# A nanobody against the D-alanyl carrier protein of Dellaglioa algida

Target sequence: MNTKDKVLEILENTTDSAEVRNNLDINIFDEGLLDSMGSIQLILELQNELGIDIPISEFERSEWATPNLIIAKVESMI

Starting nanobody, numbered sequentially: QVQLQESGGGLVQPGGSLRLSCAASGSTFRILAMGWYRQAPGKQREQVATITSGGITFYADSVKGRFTISRDNAKNTVYLQMNSLKPEDTAVYYCNAVYQPNDNGLDDSWGQGTQVTVSS

A model of the two together, with the target as the first chain:
Amino acid sequence: MNTKDKVLEILENTTDSAEVRNNLDINIFDEGLLDSMGSIQLILELQNELGIDIPISEFERSEWATPNLIIAKVESMI
Amino acid sequence: QVQLQESGGGLVQPGGSLRLSCAASGSTFRILAMGWYRQAPGKQREQVATITSGGITFYADSVKGRFTISRDNAKNTVYLQMNSLKPEDTAVYYCNAVYQPNDNGLDDSWGQGTQVTVSS
């Protein structure tokens, strides 16, 4: 099991961009790779695939802005 | 801001069916997604099914093929058709609606919960 690889797969699919695998510090919101609907899809996919509960009311773009930040956040919830 | 009213829970035998409804009201915010989560005693709350305003659906693996989420835009209502119910589906089911209240965040509202009990 590899949480990092699952998060990156989900990110690539929801952003439709390989850049999230090539640059783990890319800001996905500043670069326009994800919007509000995409953020909802990301959270739902993470919850479903990893079996975790992600409080939507605690979602903030600054805390979810890069693949590395998202990986760290998800790993803290497992 | 967004208010949610659930209905349709109850007691049913294994193999039975129930249909949950959730109506949204009370806010001018655009609802981006609505869905259902469930929580059994002693367990974490888990996603059951969600439908986006664009009609894309998400299902937990444990319910795929048995549950169907749908929406009625005219009534601002989401439905969860639950077929082939099992004892492990016993939980309080919560409606959830996701909206964007301002510029940079997401927020959600929750219903009060409706009990679904699957027992012989």
């Amino acid at each position: 099991m590899n949480t990092k690889d699952k998060v990156l797969e989900i990110l690539e699919n929801t952003t439709d961009s390989a850049e999230v695998r090539n640059n783990l510090d890319i800001n996905i919101f500043d670069e326009g790779l994800l919007d509000s609907m995409g953020s909802i899809q990301l959270i739902l996919e993470l919850q479903n695939e990893l079996g975790i509960d992600i409080p939507i009311s605690e979602f903030e773009r600054s805390e979810w802005a890069t693949p590395n930040l998202i990986i760290a956040k998800v790993e803290s919830m497992i | 801001q967004v208010q949610l009213q659930e209905s349709g829970g109850g007691l049913v035998q294994p193999g039975g069916s129930l249909r949950l409804s959730c109506a949204a009201s009370g806010s001018t915010f655009r609802i981006l997604a609505m869905g259902w989560y469930r929580q059994a005693p002693g367990k974490q709350r888990e996603q059951v099914a969600t439908i986006t305003s664009g009609g894309i659906t998400f299902y937990a693996d444990s319910v795929k093929g048995r549950f169907t989420i749908s929406r009625d835009n005219a009534k601002n209502t989401v439905y969860l058709q639950m077929n082939s119910l099992k004892p492990e589906d016993t939980a309080v089911y919560y409606c959830n609606a996701v909206y964007q209240p301002n510029d940079n965040g997401l927020d959600d509202s929750w219903g009060q919960g409706t009990q679904v009990t699957v027992s012989s």

All structures and binding effects here are computed rather than measured, so they may be mistaken.

## CDR2 and its neighboring loops

Imagine a nanobody that differs from the start only by Phe58→Ile, in CDR2. How would its affinity compare?

Result: Predicted affinity is higher, and this becomes the working design. Isoleucine keeps the ring's contacts with target Gln41 and Leu44 but gives up Glu45. Binder Ala33 now meets target Ile40, and binder Gln47 reaches target Leu44 and Asn48, suggesting that the smaller side chain lets the surfaces settle closer.

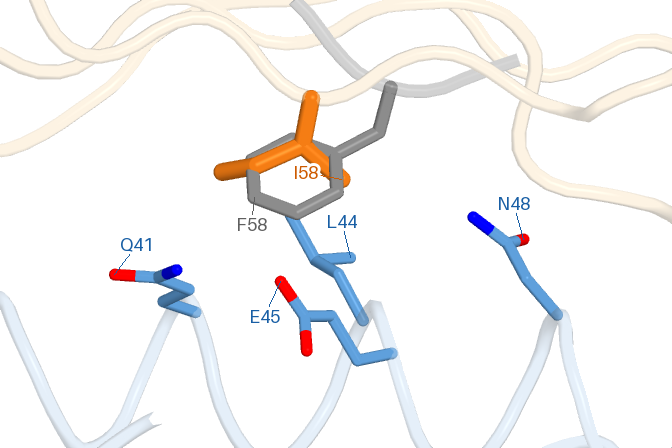
Phe58→Ile beside target Gln41, Leu44, Glu45 and Asn48, with the old side chain gray, the new one orange and the target blue. Dashes in these pictures mark polar contacts in a single prediction; only those that persist from model to model count as bonds in the text.

What does Leu32→Thr + Asp107→Gln do to binding?

Result: Predicted binding weakens. In CDR1, leucine rests on target Ile40, while threonine also touches Ser36 and Met37. CDR3 position 107 only grazes the target either way. Threonine may suit this greasy patch less well, though neither substitution is isolated.

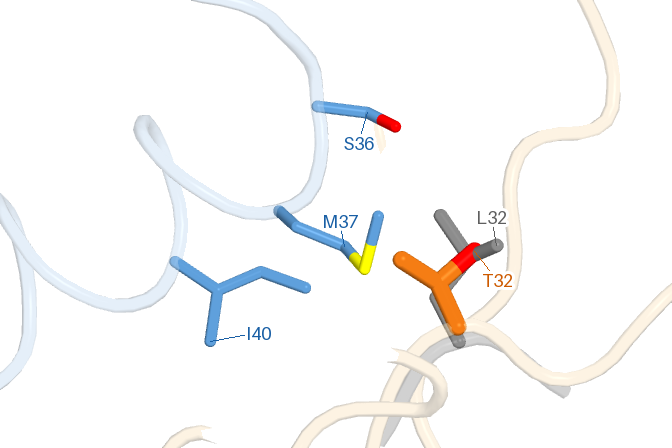
Leu32→Thr beside target Ser36, Met37 and Ile40.

Does Gly105→Pro, in CDR3, loosen the nanobody's hold?

Result: Yes, the modelled hold is much weaker. Position 105 itself makes little contact, but binder Asn104 loses its backbone hydrogen bond with target Arg61, and binder Leu106 leaves target Ile56. Proline's rigid ring probably bends the loop out of register.

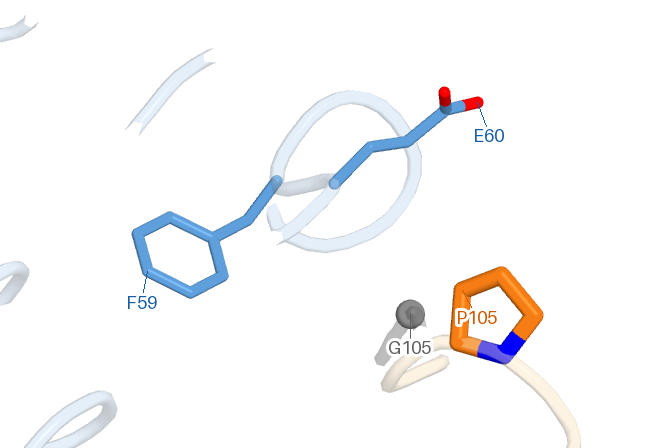
Gly105→Pro near target Phe59 and Glu60.

Is binding lost with Tyr59→Phe, in CDR2?

Result: No, it is predicted to improve, and the substitution stays. Removing the hydroxyl leaves the ring just as marginally in touch with target Asn48, so the contacts offer no explanation.

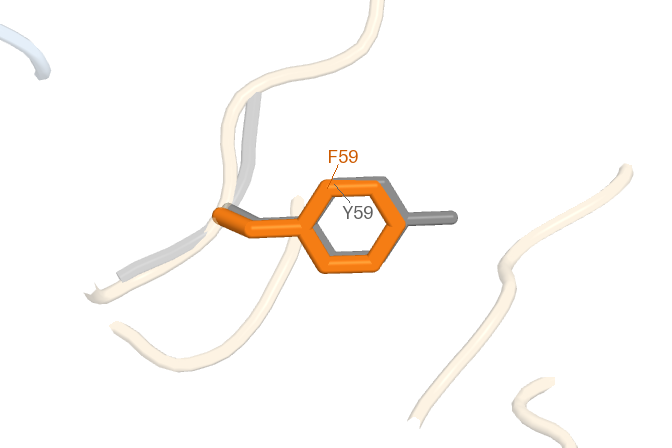
Tyr59→Phe, with no target residue near enough to draw.

## CDR3 and the tip of CDR2

Suppose the working design carries Ser53→Gly + Asn104→Phe. How would its affinity compare?

Result: Predicted affinity is far lower. CDR2 position 53 remains at the fringe of target Met37. In CDR3, Asn104 lies against target Glu60 and hydrogen-bonds to the backbone of Arg61 and Ser62, whereas phenylalanine finds no stable contact. Losing that polar network is the likelier cause.

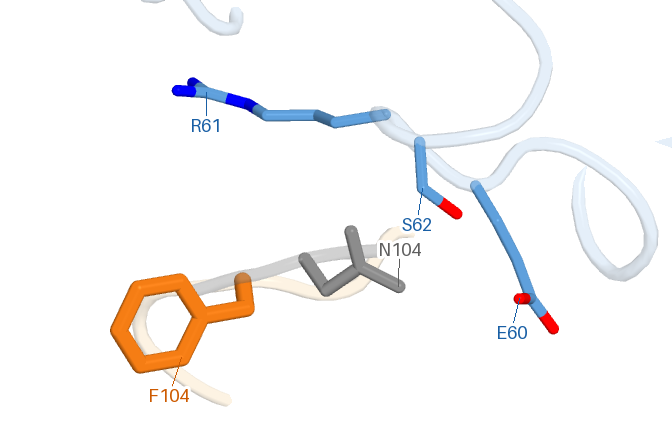
Asn104→Phe with target Glu60, Arg61 and Ser62.

What follows from Leu32→Asn + Asp103→Pro + Asn104→Ala?

Result: Computed binding becomes much weaker. Binder residue 32 moves from target Ile40 to Leu44, residue 103 loses its faint contact with Arg61, and residue 104 trades its network for a backbone hydrogen bond to Asn48. The nanobody appears to dock differently, and no single substitution can be blamed.

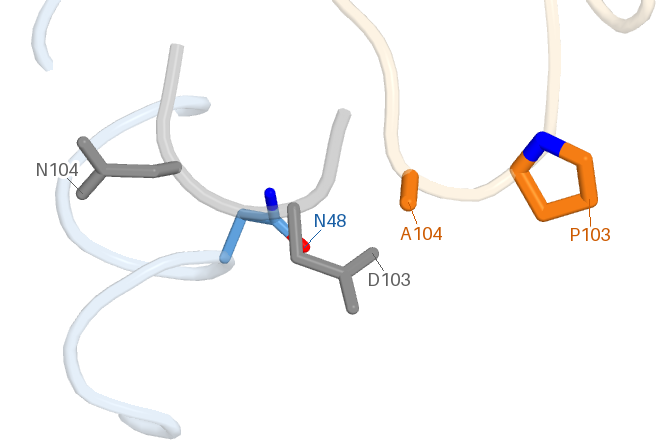
Asn104→Ala and Asp103→Pro with target Asn48, the old binder laid onto the new pose.

Does Ser53→Arg reduce the hold?

Result: Yes, the predicted hold is reduced. Arginine, like serine, only brushes target Met37. Meanwhile, binder Asn104 loses its packing on target Glu60 and its side-chain bonds to Arg61 and Ser62. The contacts do not show how the effect travels between loops.

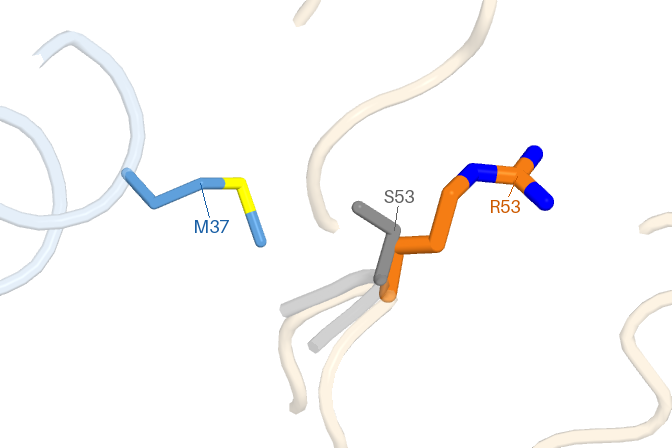
Ser53→Arg near target Met37.

Is binding lost with Asn104→Asp + Asp108→Arg?

Result: Yes, predicted binding falls sharply, and no reliable pose emerges. In the working design, Asn104 bonds to the target backbone and Asp108 rests on target Ile56. Aspartate could be repelled by target Glu60, or arginine could crowd Ile56, but both ideas are speculative.

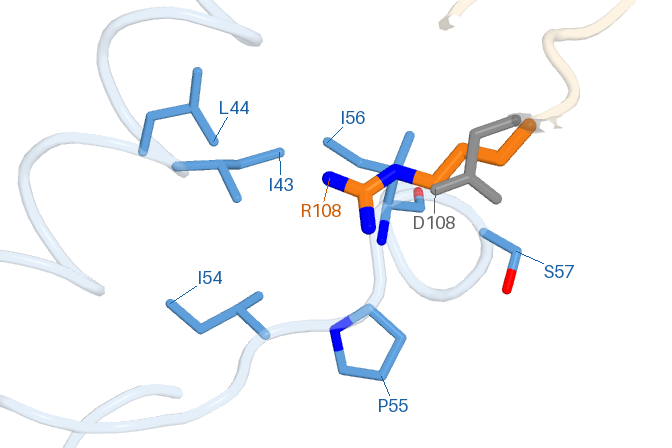
Asp108→Arg laid onto the earlier pose, near target Ile43, Leu44 and Ile54 through Ser57.

Picture the working design with Asp103→Pro + Gly105→Arg. How would its affinity compare?

Result: Predicted affinity is higher, and both substitutions are kept. Where the old residues only skimmed the target, Pro103 makes a backbone hydrogen bond to Arg61, and Arg105 bonds to the Ser57 backbone and lies against Glu60. Binder Asn104 retains only its backbone bond with target Arg61. Trading a negative charge for a positive one plausibly suits this acidic surface, though the credit cannot be divided.

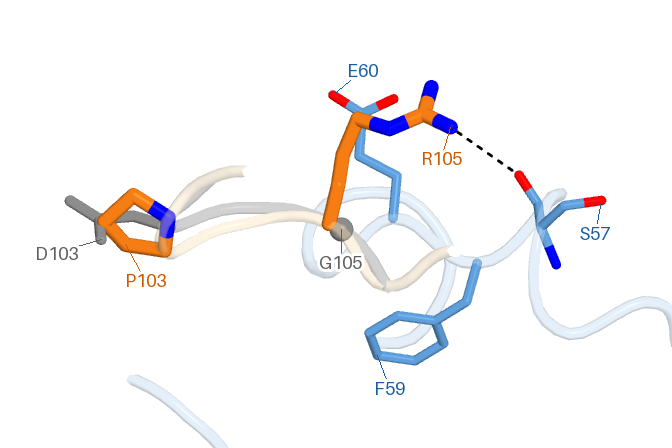
Gly105→Arg and Asp103→Pro with target Ser57, Phe59 and Glu60.

## The hydrophobic patch under CDR3

What is the consequence of Asn104→Gln + Leu106→Ala?

Result: Modelled binding is much weaker. Gln104 loses the backbone bond to target Arg61. Leu106 covers target Ile56 and Phe59, while alanine scarcely reaches Ile56. The loop seems to give up a polar and a hydrophobic anchor together.

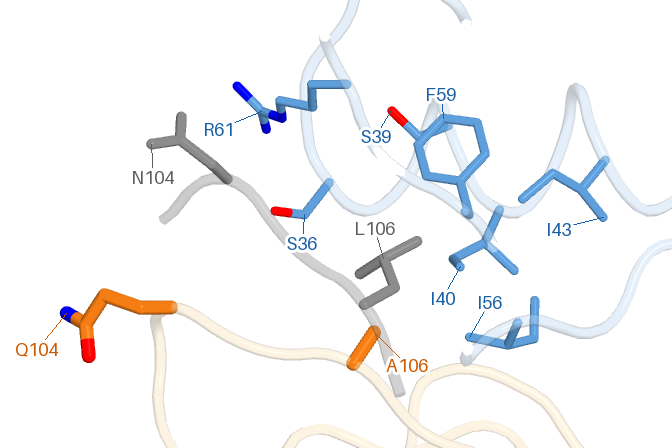
Leu106→Ala and Asn104→Gln with target residues including Ile40, Ile56, Phe59 and Arg61.

Does Leu106→Phe loosen the hold?

Result: Yes, the predicted hold weakens. The ring keeps target Ile56 and Phe59 and adds Ser36, Ser39 and Ile40. However, binder Ala33 leaves target Ile40, and binder Gln47 loses its Asn48 bond and Leu44 packing, bonding to the Leu44 backbone instead. The extra bulk may shift the whole nanobody.

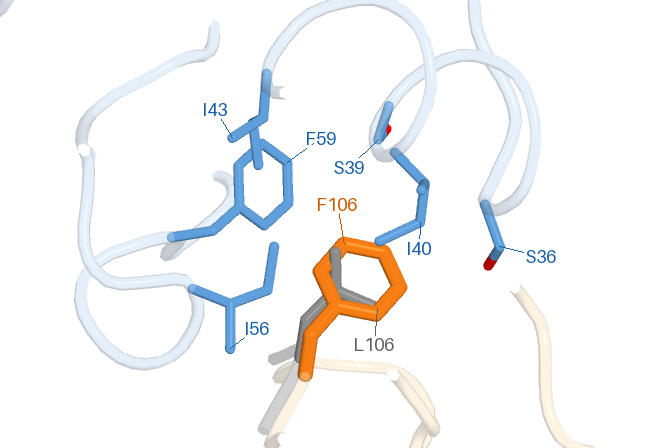
Leu106→Phe among target Ser36, Ser39, Ile40, Ile43, Ile56 and Phe59.

## The rim, from Met37 to Glu60

Is binding lost with Gly54→Asp, in CDR2?

Result: Yes, it is predicted to decline steeply. Both residues are at the edge of contact with target Met37. The only other change is that binder Asp61 moves away from the like-charged target Glu49, which does not explain a loss.

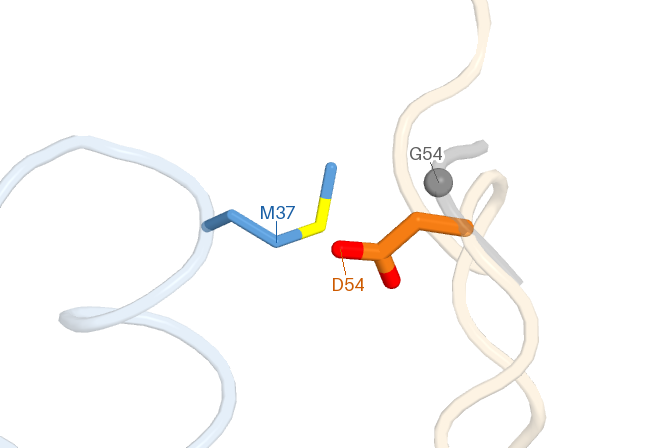
Gly54→Asp near target Met37.

Imagine changing only Arg105→Tyr. How would affinity compare?

Result: Predicted affinity is lower. Tyrosine merely grazes target Phe59 and Glu60, giving up arginine's packing on Glu60 and its bond to the Ser57 backbone. This suggests that the long, positively charged side chain contributes in its own right.

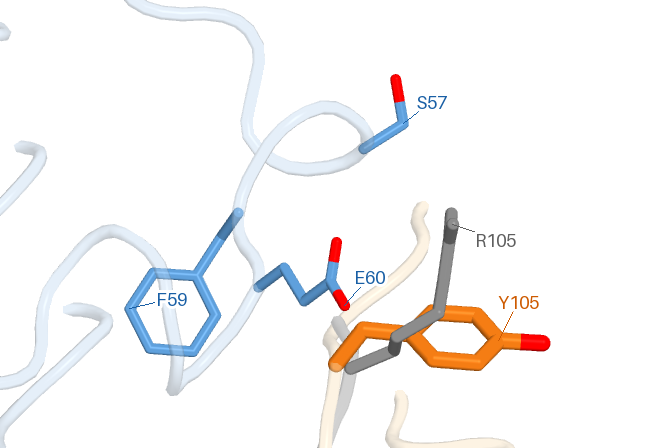
Arg105→Tyr beside target Ser57, Phe59 and Glu60.

What does Ser53→Arg + Gly54→Asp + Gln100→Pro do to binding?

Result: Predicted binding strengthens, and all three join the working design. Arg53 and Asp54 now sit firmly against target Met37, while Pro100, in CDR3, gives up glutamine's hydrogen bond to Ser36. Binder Leu32, Asn104 and Leu106 gain packing on target Ser36, Arg61 and Ile40, respectively.

Arg53 and Asp54 each fared poorly alone, so context matters. Their charges may offset each other, or proline may set CDR3 in a shape that accommodates them.

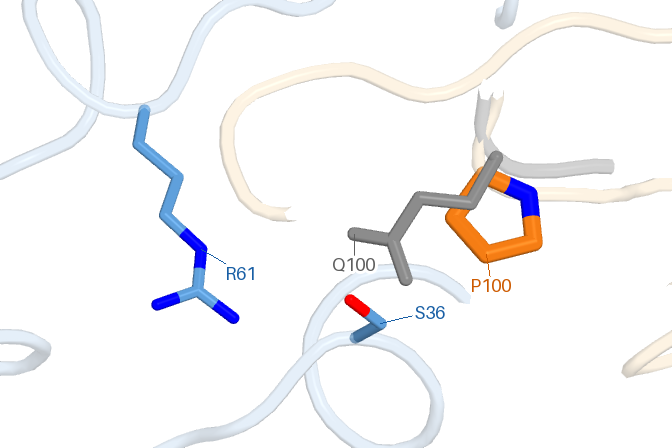
Gln100→Pro with target Ser36 and Arg61.

## The face of the Met37 helix

Does Thr52→Glu, in CDR2, reduce the hold?

Result: No, the predicted hold is about the same, and threonine stays. Glutamate keeps the contact with target Met37 and adds a hydrogen bond to the Gln41 backbone. Framework Gln44 loses its bond to the backbone of target Gly51, perhaps cancelling the gain.

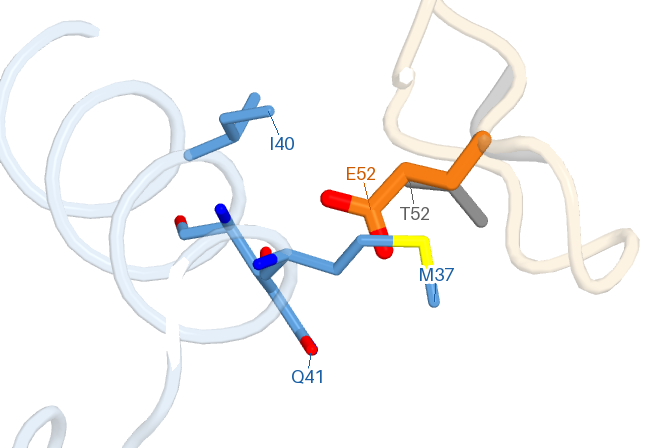
Thr52→Glu beside target Met37, Ile40 and Gln41.

Is binding lost with Asp54→Gln + Val98→Phe?

Result: Yes, predicted binding declines, and the pair is dropped. Gln54 draws back from target Met37. In CDR3, Phe98 adds target Leu44 to valine's contacts with Ile40 and Ile56, but binder Ala33 leaves target Ile40 and binder Phe59 loses its backbone bond to target Asn48. The ring may wedge the surfaces apart, though its effect is not isolated.

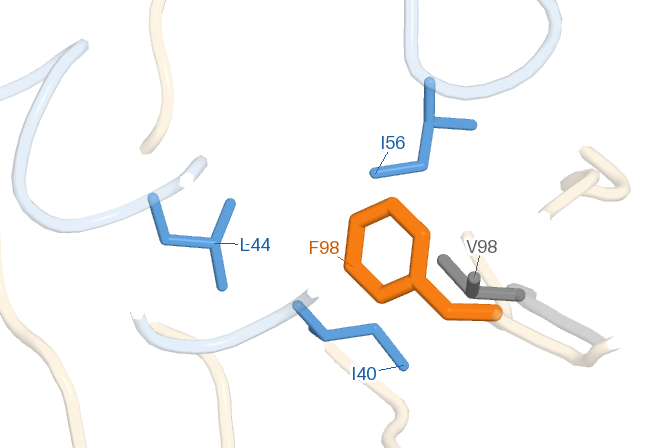
Val98→Phe among target Ile40, Leu44 and Ile56.

## What this target wants

The best design carries Ser53→Arg + Gly54→Asp + Phe58→Ile + Tyr59→Phe + Gln100→Pro + Asp103→Pro + Gly105→Arg. It is predicted to bind far better than the start, with a confidently modelled interface.

Final sequence: QVQLQESGGGLVQPGGSLRLSCAASGSTFRILAMGWYRQAPGKQREQVATITRDGITIFADSVKGRFTISRDNAKNTVYLQMNSLKPEDTAVYYCNAVYPPNPNRLDDSWGQGTQVTVSS

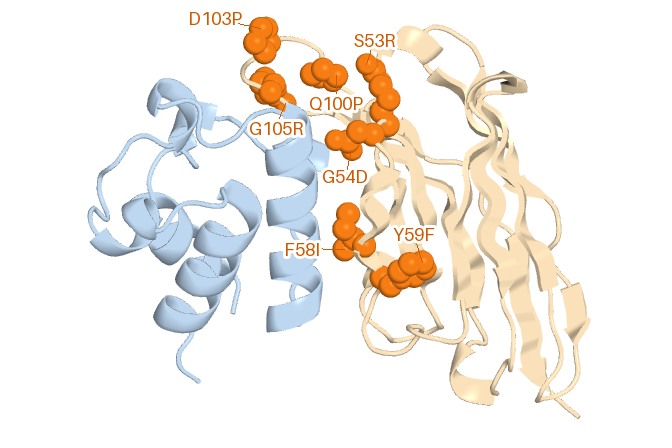
The final complex, with the target pale blue, the binder pale orange and the substituted side chains as orange spheres.

The predictions favor covering the target's hydrophobic Met37, Ile40, Leu44, Ile56 and Phe59 with modest aliphatic side chains, here binder Leu32, Ala33, Ile58, Val98 and Leu106. Variants with phenylalanine at 58, 98 or 106 fare worse despite touching more residues, as do those with a polar residue at 32 or alanine at 106.

Around target Ser57 to Arg61, they favor backbone hydrogen bonds from binder Pro103, Asn104 and Arg105, which also forms a salt bridge with target Glu60 in the final model. Proline and tyrosine are disfavored at 105. Every variant replacing Asn104 does far worse, although each carries other substitutions too.

The binder's framework supplies polar support, with Tyr37 bonding to target Gln47, Gln47 to target Asn48, and Arg45 pairing with target Asp53. In CDR2, phenylalanine is preferred to tyrosine at 59, and 52 accepts threonine or glutamate. Beside target Met37, the predictions favor binder Arg53 and Asp54 as a set with Pro100, and argue against introducing either charge alone.